Designing a minibinder against arsenate reductase ArsC

A phenylalanine sits in a proline-rich loop of bacterial arsenate reductase ArsC, where a helical, 77-residue minibinder was modelled. Every structure and binding outcome here was computed, and none was measured.

Target sequence: MKYNVLFLCVQNAGRSQMAEAFAREFGSHIMNPYSAGSNPASEINPIVKQCMEEIGIRILNKKPKGFSDLDVDVFDFVVNMGCGDTCPFYPSKEYIDWNIPDPKDKPIEEVRIIRDIIKERVLDLIHYLENYGKKSSSK

Starting binder: NEFEEIKRLVKGMNKDELKKLFQRLRKEGINYLEYAGMLYREKVLSEDELSVIFGVPKPRAKRIAERFADEVERRLQ

That phenylalanine, target F89, lay against binder Q23, R26 and Y32. Binder F54, V56 and I64 covered target P91, while binder R60 and R63 formed salt bridges with target D73. Each round edited the current lead, beginning with this design.

Round 1. Within the binder, R26L and I64V increased predicted affinity for the target. In helix 2, L26 kept the arginine's packing on target F89 and Y95 and added E94, plausibly because leucine suits these aromatic rings. In helix 5, V64 retained target D73, V74 and P91. Binder R60 gained a hydrogen bond to the target's F67 backbone. Both edits were carried forward.

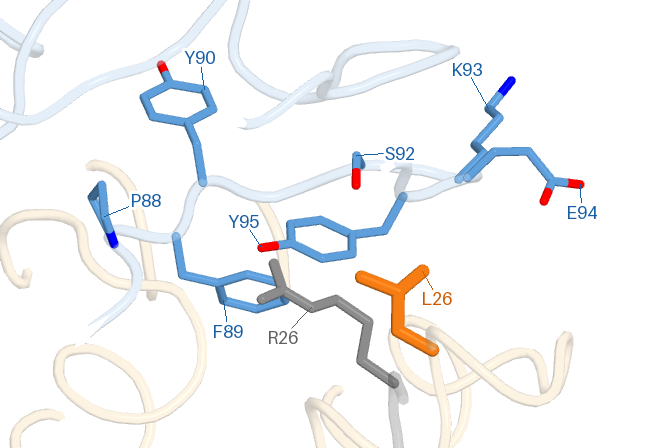
R26L near target F89, E94 and Y95, with the old side chain gray, the new one orange and target residues blue. Only one of the repeated predictions is pictured each time, with dashes for its possible hydrogen bonds; a bond that most other predictions lack is treated as absent in the text.

Round 2. In models of the complex, the L33E, I53V, G55A and V56I variant bound far less favorably than the current lead. It had no reliable placement, so its contacts were unknown. Binder loop residue V56 had rested on target Y90 and P91, while the other three only grazed the target. Glutamate at 33 may have suited the nearby nonpolar V74 and P91 poorly.

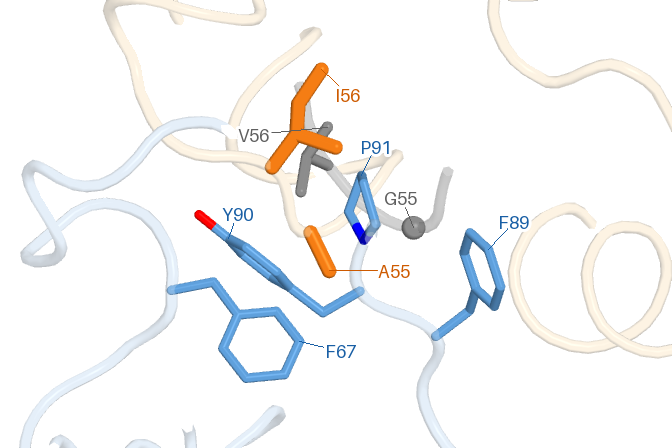
V56I and G55A beside target F67, F89, Y90 and P91.

Round 3. Evaluating Y32W, L33F, F54Y and R63A suggested much poorer binding. No dependable complex emerged. Binder Y32, in helix 3, had packed on target F89 and hydrogen-bonded to the S92 backbone. Losing its hydroxyl, enlarging three side chains or removing R63's salt bridge could each have contributed.

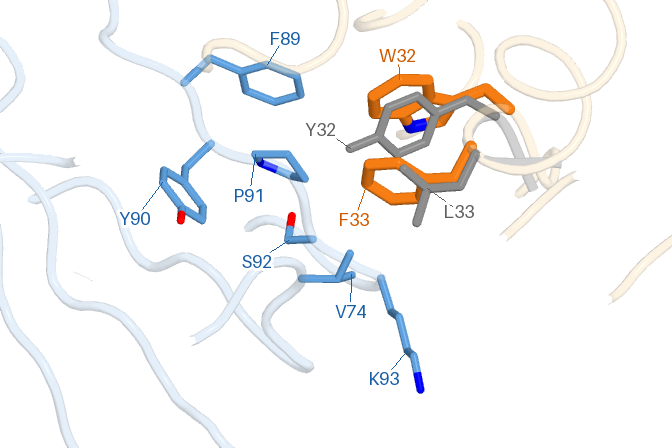
L33F and Y32W, overlaid on the earlier pose, near target F89, P91 and S92.

Round 4. With L26N, I30V, S46N and S51V, the predicted interface was worse than the current lead's. Binder N26 kept target F89 but lost E94 and Y95. The other positions made no lasting target contact, so the small, polar asparagine was the likeliest cause.

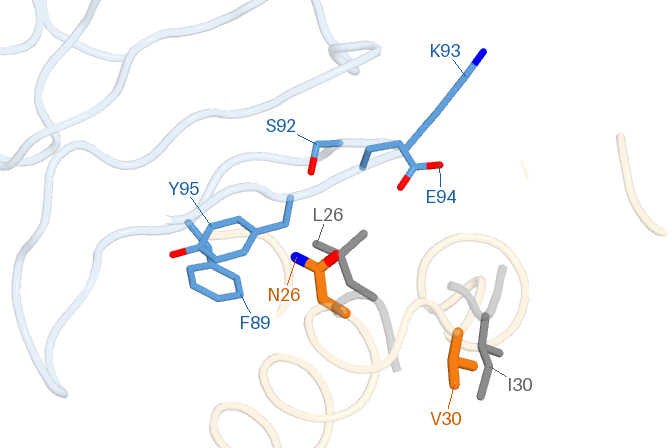
L26N and I30V near target F89, E94 and Y95.

Round 5. The Q23D and R60N edits sharply decreased predicted affinity. Binder R60, in helix 5, had paired with target D73 and hydrogen-bonded to Y90 and the backbones of F67 and L70. Asparagine, short and neutral, merely brushed Y90. Binder D23 also lost the glutamine's packing on target F89.

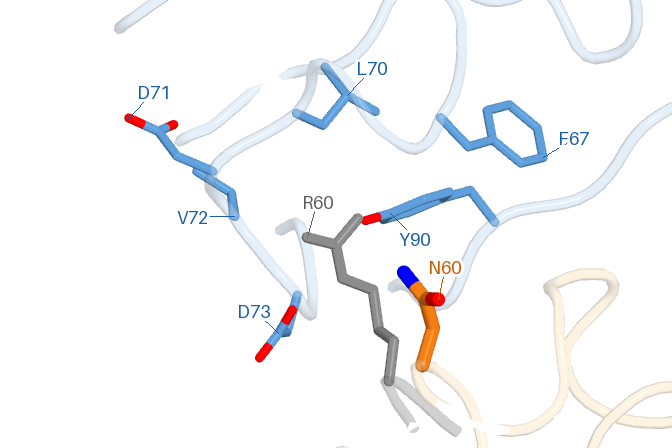
R60N among target F67, L70, D73 and Y90.

Round 6. In the models, the Q23T, L33S, R60Y and V64K variant bound much less favorably. Its position on the target was uncertain. Tyrosine could not supply R60's charge, and lysine put a charge where binder V64 had met the nonpolar target V74 and P91. Either might have hurt.

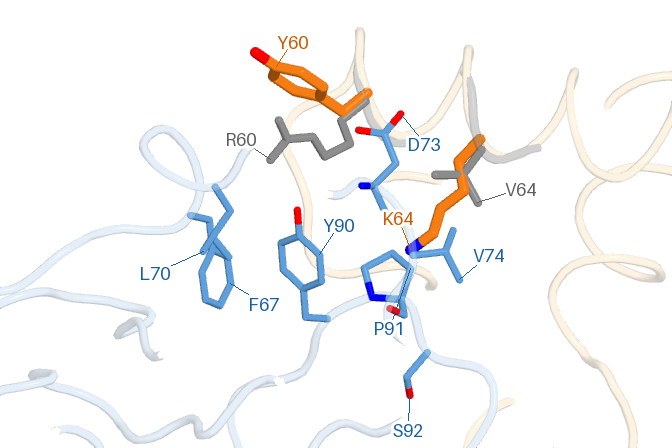
R60Y and V64K, overlaid on the earlier pose, near target D73, V74, Y90 and P91.

Round 7. Calculations on F54W and R60M suggested far poorer binding. In helix 4, W54 added target F89 to its P91 contact, and binder K19 gained backbone hydrogen bonds to target D85 and C87. However, M60 packed on target D73 and Y90 without arginine's salt bridge or hydrogen bonds, binder Y32 lost its bond to target S92, and binder V56 and V64 left P91. The gains apparently could not offset these losses.

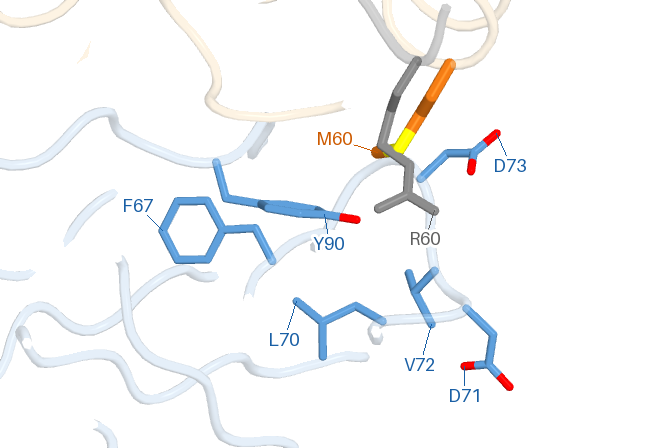
R60M beside target F67, L70, D73 and Y90.

Round 8. The interface with S51V and P57D was predicted to be better than the current lead's. Neither position, in helix 4 and the following loop, touched the target steadily before or after. Binder R60 gained packing on target Y90 and binder K27 lost Y95, but the contacts did not explain the improvement. Both edits were kept.

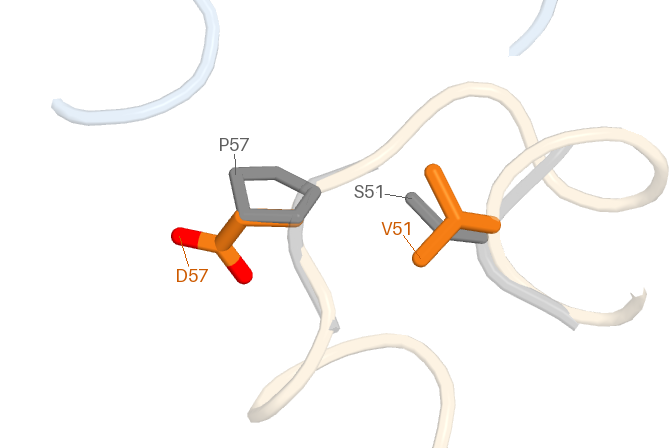
S51V and P57D, with no target residue close enough to draw.

Round 9. Together, Q23V and I53L greatly decreased predicted affinity. Binder V23 lost the packing on target F89, while position 53 still only skimmed that ring. Binder R60 also stopped packing on target Y90. Like aspartate earlier, valine may have been too short at 23.

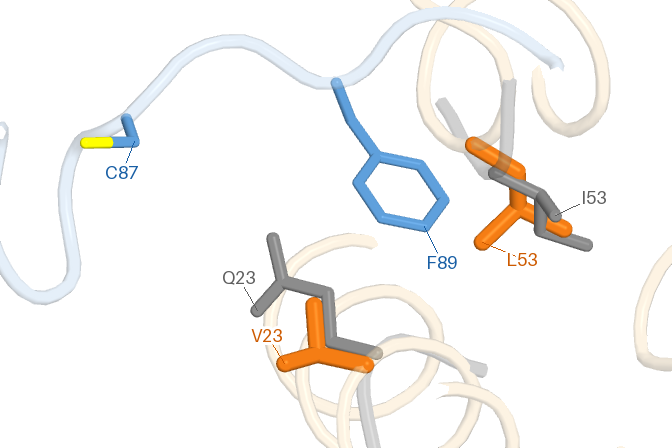
Q23V and I53L near target C87 and F89.

Round 10. In the modelled complex, the L33V and R67A variant bound far less favorably. Binder L33 had by now settled on target P91, whereas valine only grazed S92. Alanine removed binder R67's positive charge from beside target K93, but any relief was evidently outweighed, perhaps by the lost leucine packing.

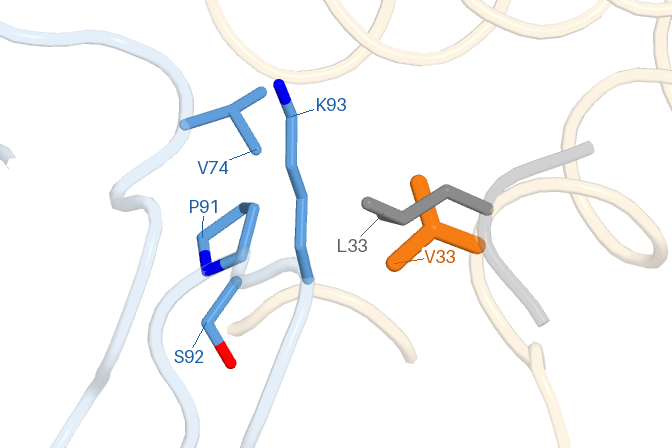
L33V near target V74, P91, S92 and K93.

Round 11. Assessing R63Q and F68Y suggested much poorer binding. In helix 5, Q63 lost the salt bridge to target D73, and Y68 gave up phenylalanine's packing on target V74 for glancing contacts. Binder R60 lost its D73 bridge too, and a new one from binder R67 apparently did not compensate.

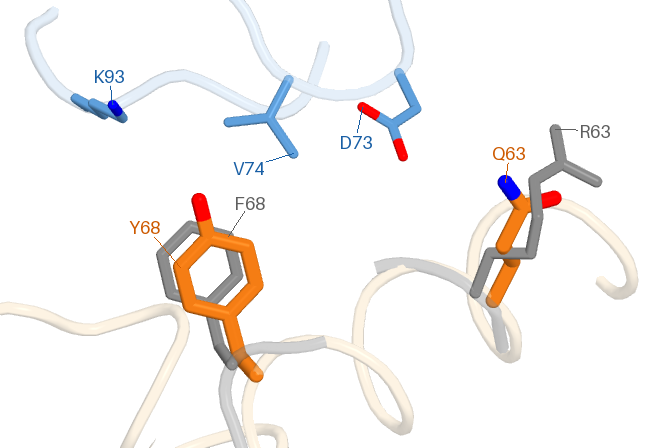
F68Y and R63Q near target D73, V74 and K93.

Round 12. With L26V, L33D, R63H and V64F, the predicted interface was far worse. The binder found no convincing placement. These edits shortened the leucines on target F89 and P91, replaced an arginine paired with D73 and added bulk beside V74, leaving no single cause identifiable.

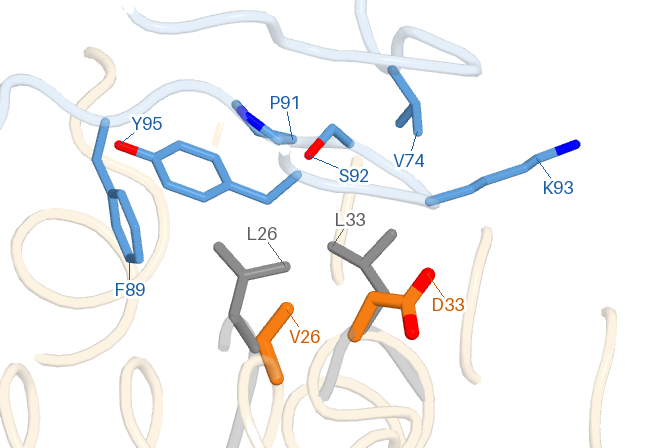
L26V and L33D, overlaid on the earlier pose, near target F89, P91 and Y95.

Round 13. The R63I and V64I edits lowered predicted affinity substantially. Binder I64 touched the same target residues as valine, but I63 scarcely reached target D73 and could not pair with its charge. The missing salt bridge was the more evident explanation.

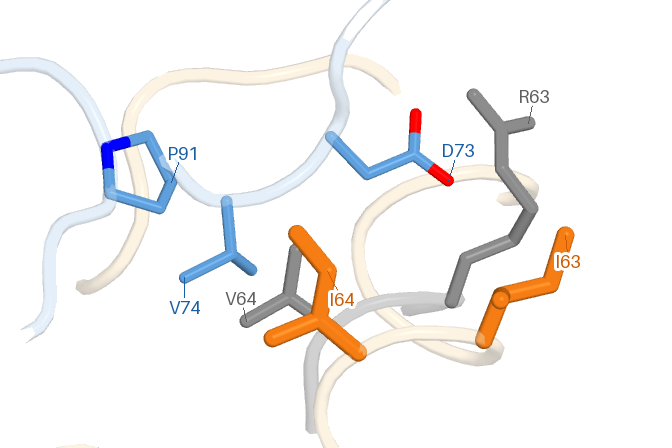
V64I and R63I beside target D73, V74 and P91.

Round 14. In the models, the K43G, F54H, G55N and K62V variant bound more favorably than the current lead. Binder G55 had hardly touched the target, but N55 packed on F89 and hydrogen-bonded to its backbone, as an amide side chain can. Binder H54 stayed on target P91, and positions 43 and 62 remained out of contact. Binder K27 regained target Y95, and binder L33 now packed on K93. Asparagine plausibly helped, though it was never tested alone. All four edits were carried forward.

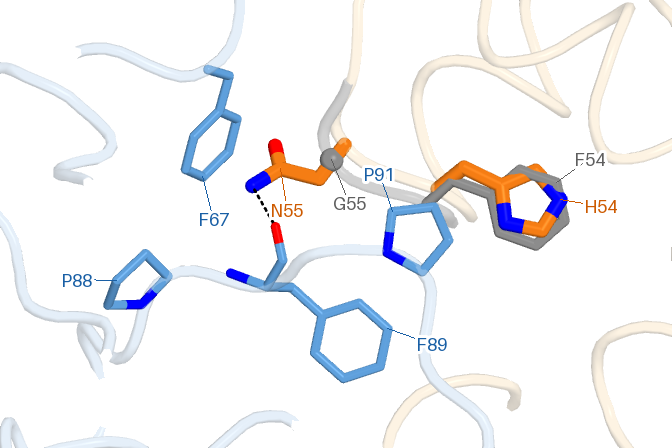
F54H and G55N near target P88, F89 and P91.

Round 15. Calculations on V64I and F68L suggested poorer binding. Binder I64 again kept valine's contacts, but the smaller L68 lost target V74, hinting that the ring's reach mattered. Binder Y32 lost its bond to target S92 and binder L33 left K93, although binder R67 gained a bridge to D73.

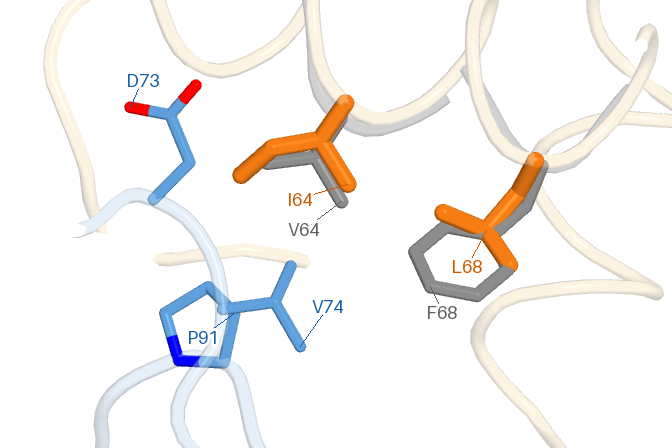
V64I and F68L near target D73, V74 and P91.

Round 16. The interface with L33W and R60E was predicted to be far worse. No trustworthy arrangement was found. Glutamate would have faced target D73 with a like charge, and tryptophan may have crowded the spot where binder L33 met target K93.

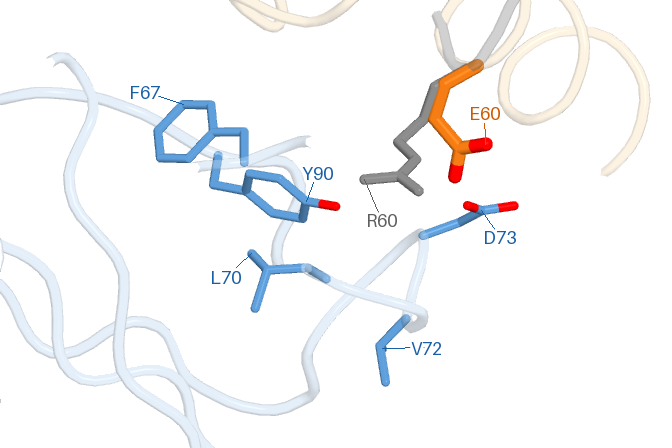
R60E, overlaid on the earlier pose, near target L70, D73 and Y90.

Round 17. Combining Y32F, L33A, R60Q and R67L greatly decreased predicted affinity. The variant could not be placed with confidence. It lacked the tyrosine hydroxyl near target S92, the leucine against K93 and the arginine paired with D73, probably too much to lose for removing a like charge beside K93.

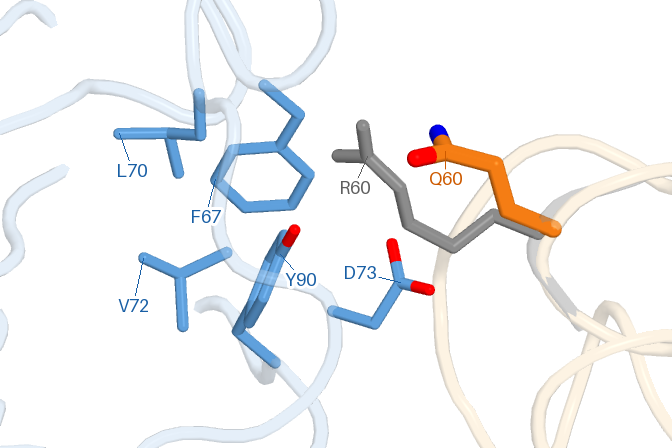
R60Q, overlaid on the earlier pose, near target F67, D73 and Y90.

The best design was the round 14 lead, carrying R26L, K43G, S51V, F54H, G55N, P57D, K62V and I64V. It was predicted to bind far better than the start, with a confidently modelled interface.

Final binder: NEFEEIKRLVKGMNKDELKKLFQRLLKEGINYLEYAGMLYREGVLSEDELVVIHNVDKPRAVRVAERFADEVERRLQ

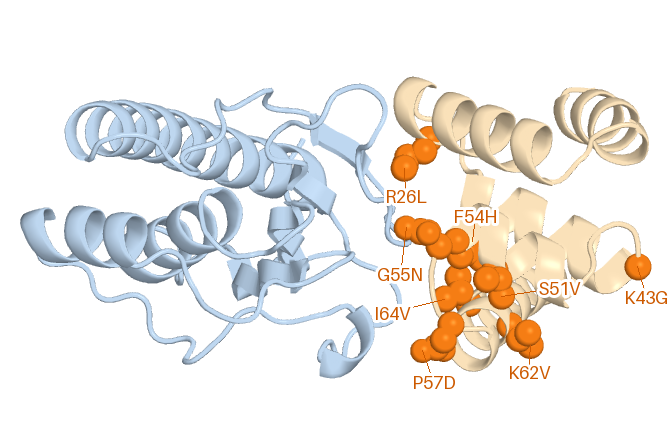
The final complex, with the target pale blue, the binder pale orange and side chains differing from the start as orange spheres.

The predictions favored long, positive side chains facing target D73. Binder R60 and R63 both paired with it, and R60 also hydrogen-bonded to Y90 and nearby backbone. Every variant replacing either arginine fared far worse, though each carried other edits.

Around target F89 and Y95, the models favored glutamine at binder position 23, leucine at 26, tyrosine at 32 and asparagine at 55, combining packing with hydrogen bonds to the loop's backbone. Along target V74 and Y90 to K93, they favored leucine at 33, histidine at 54, valines at 56 and 64, and phenylalanine at 68. Since edits came in groups, these preferences remain inferences. The predictions argued against neutral or acidic residues at 60, neutral ones at 63, shorter side chains at 23 and 26, and any tested replacement for L33.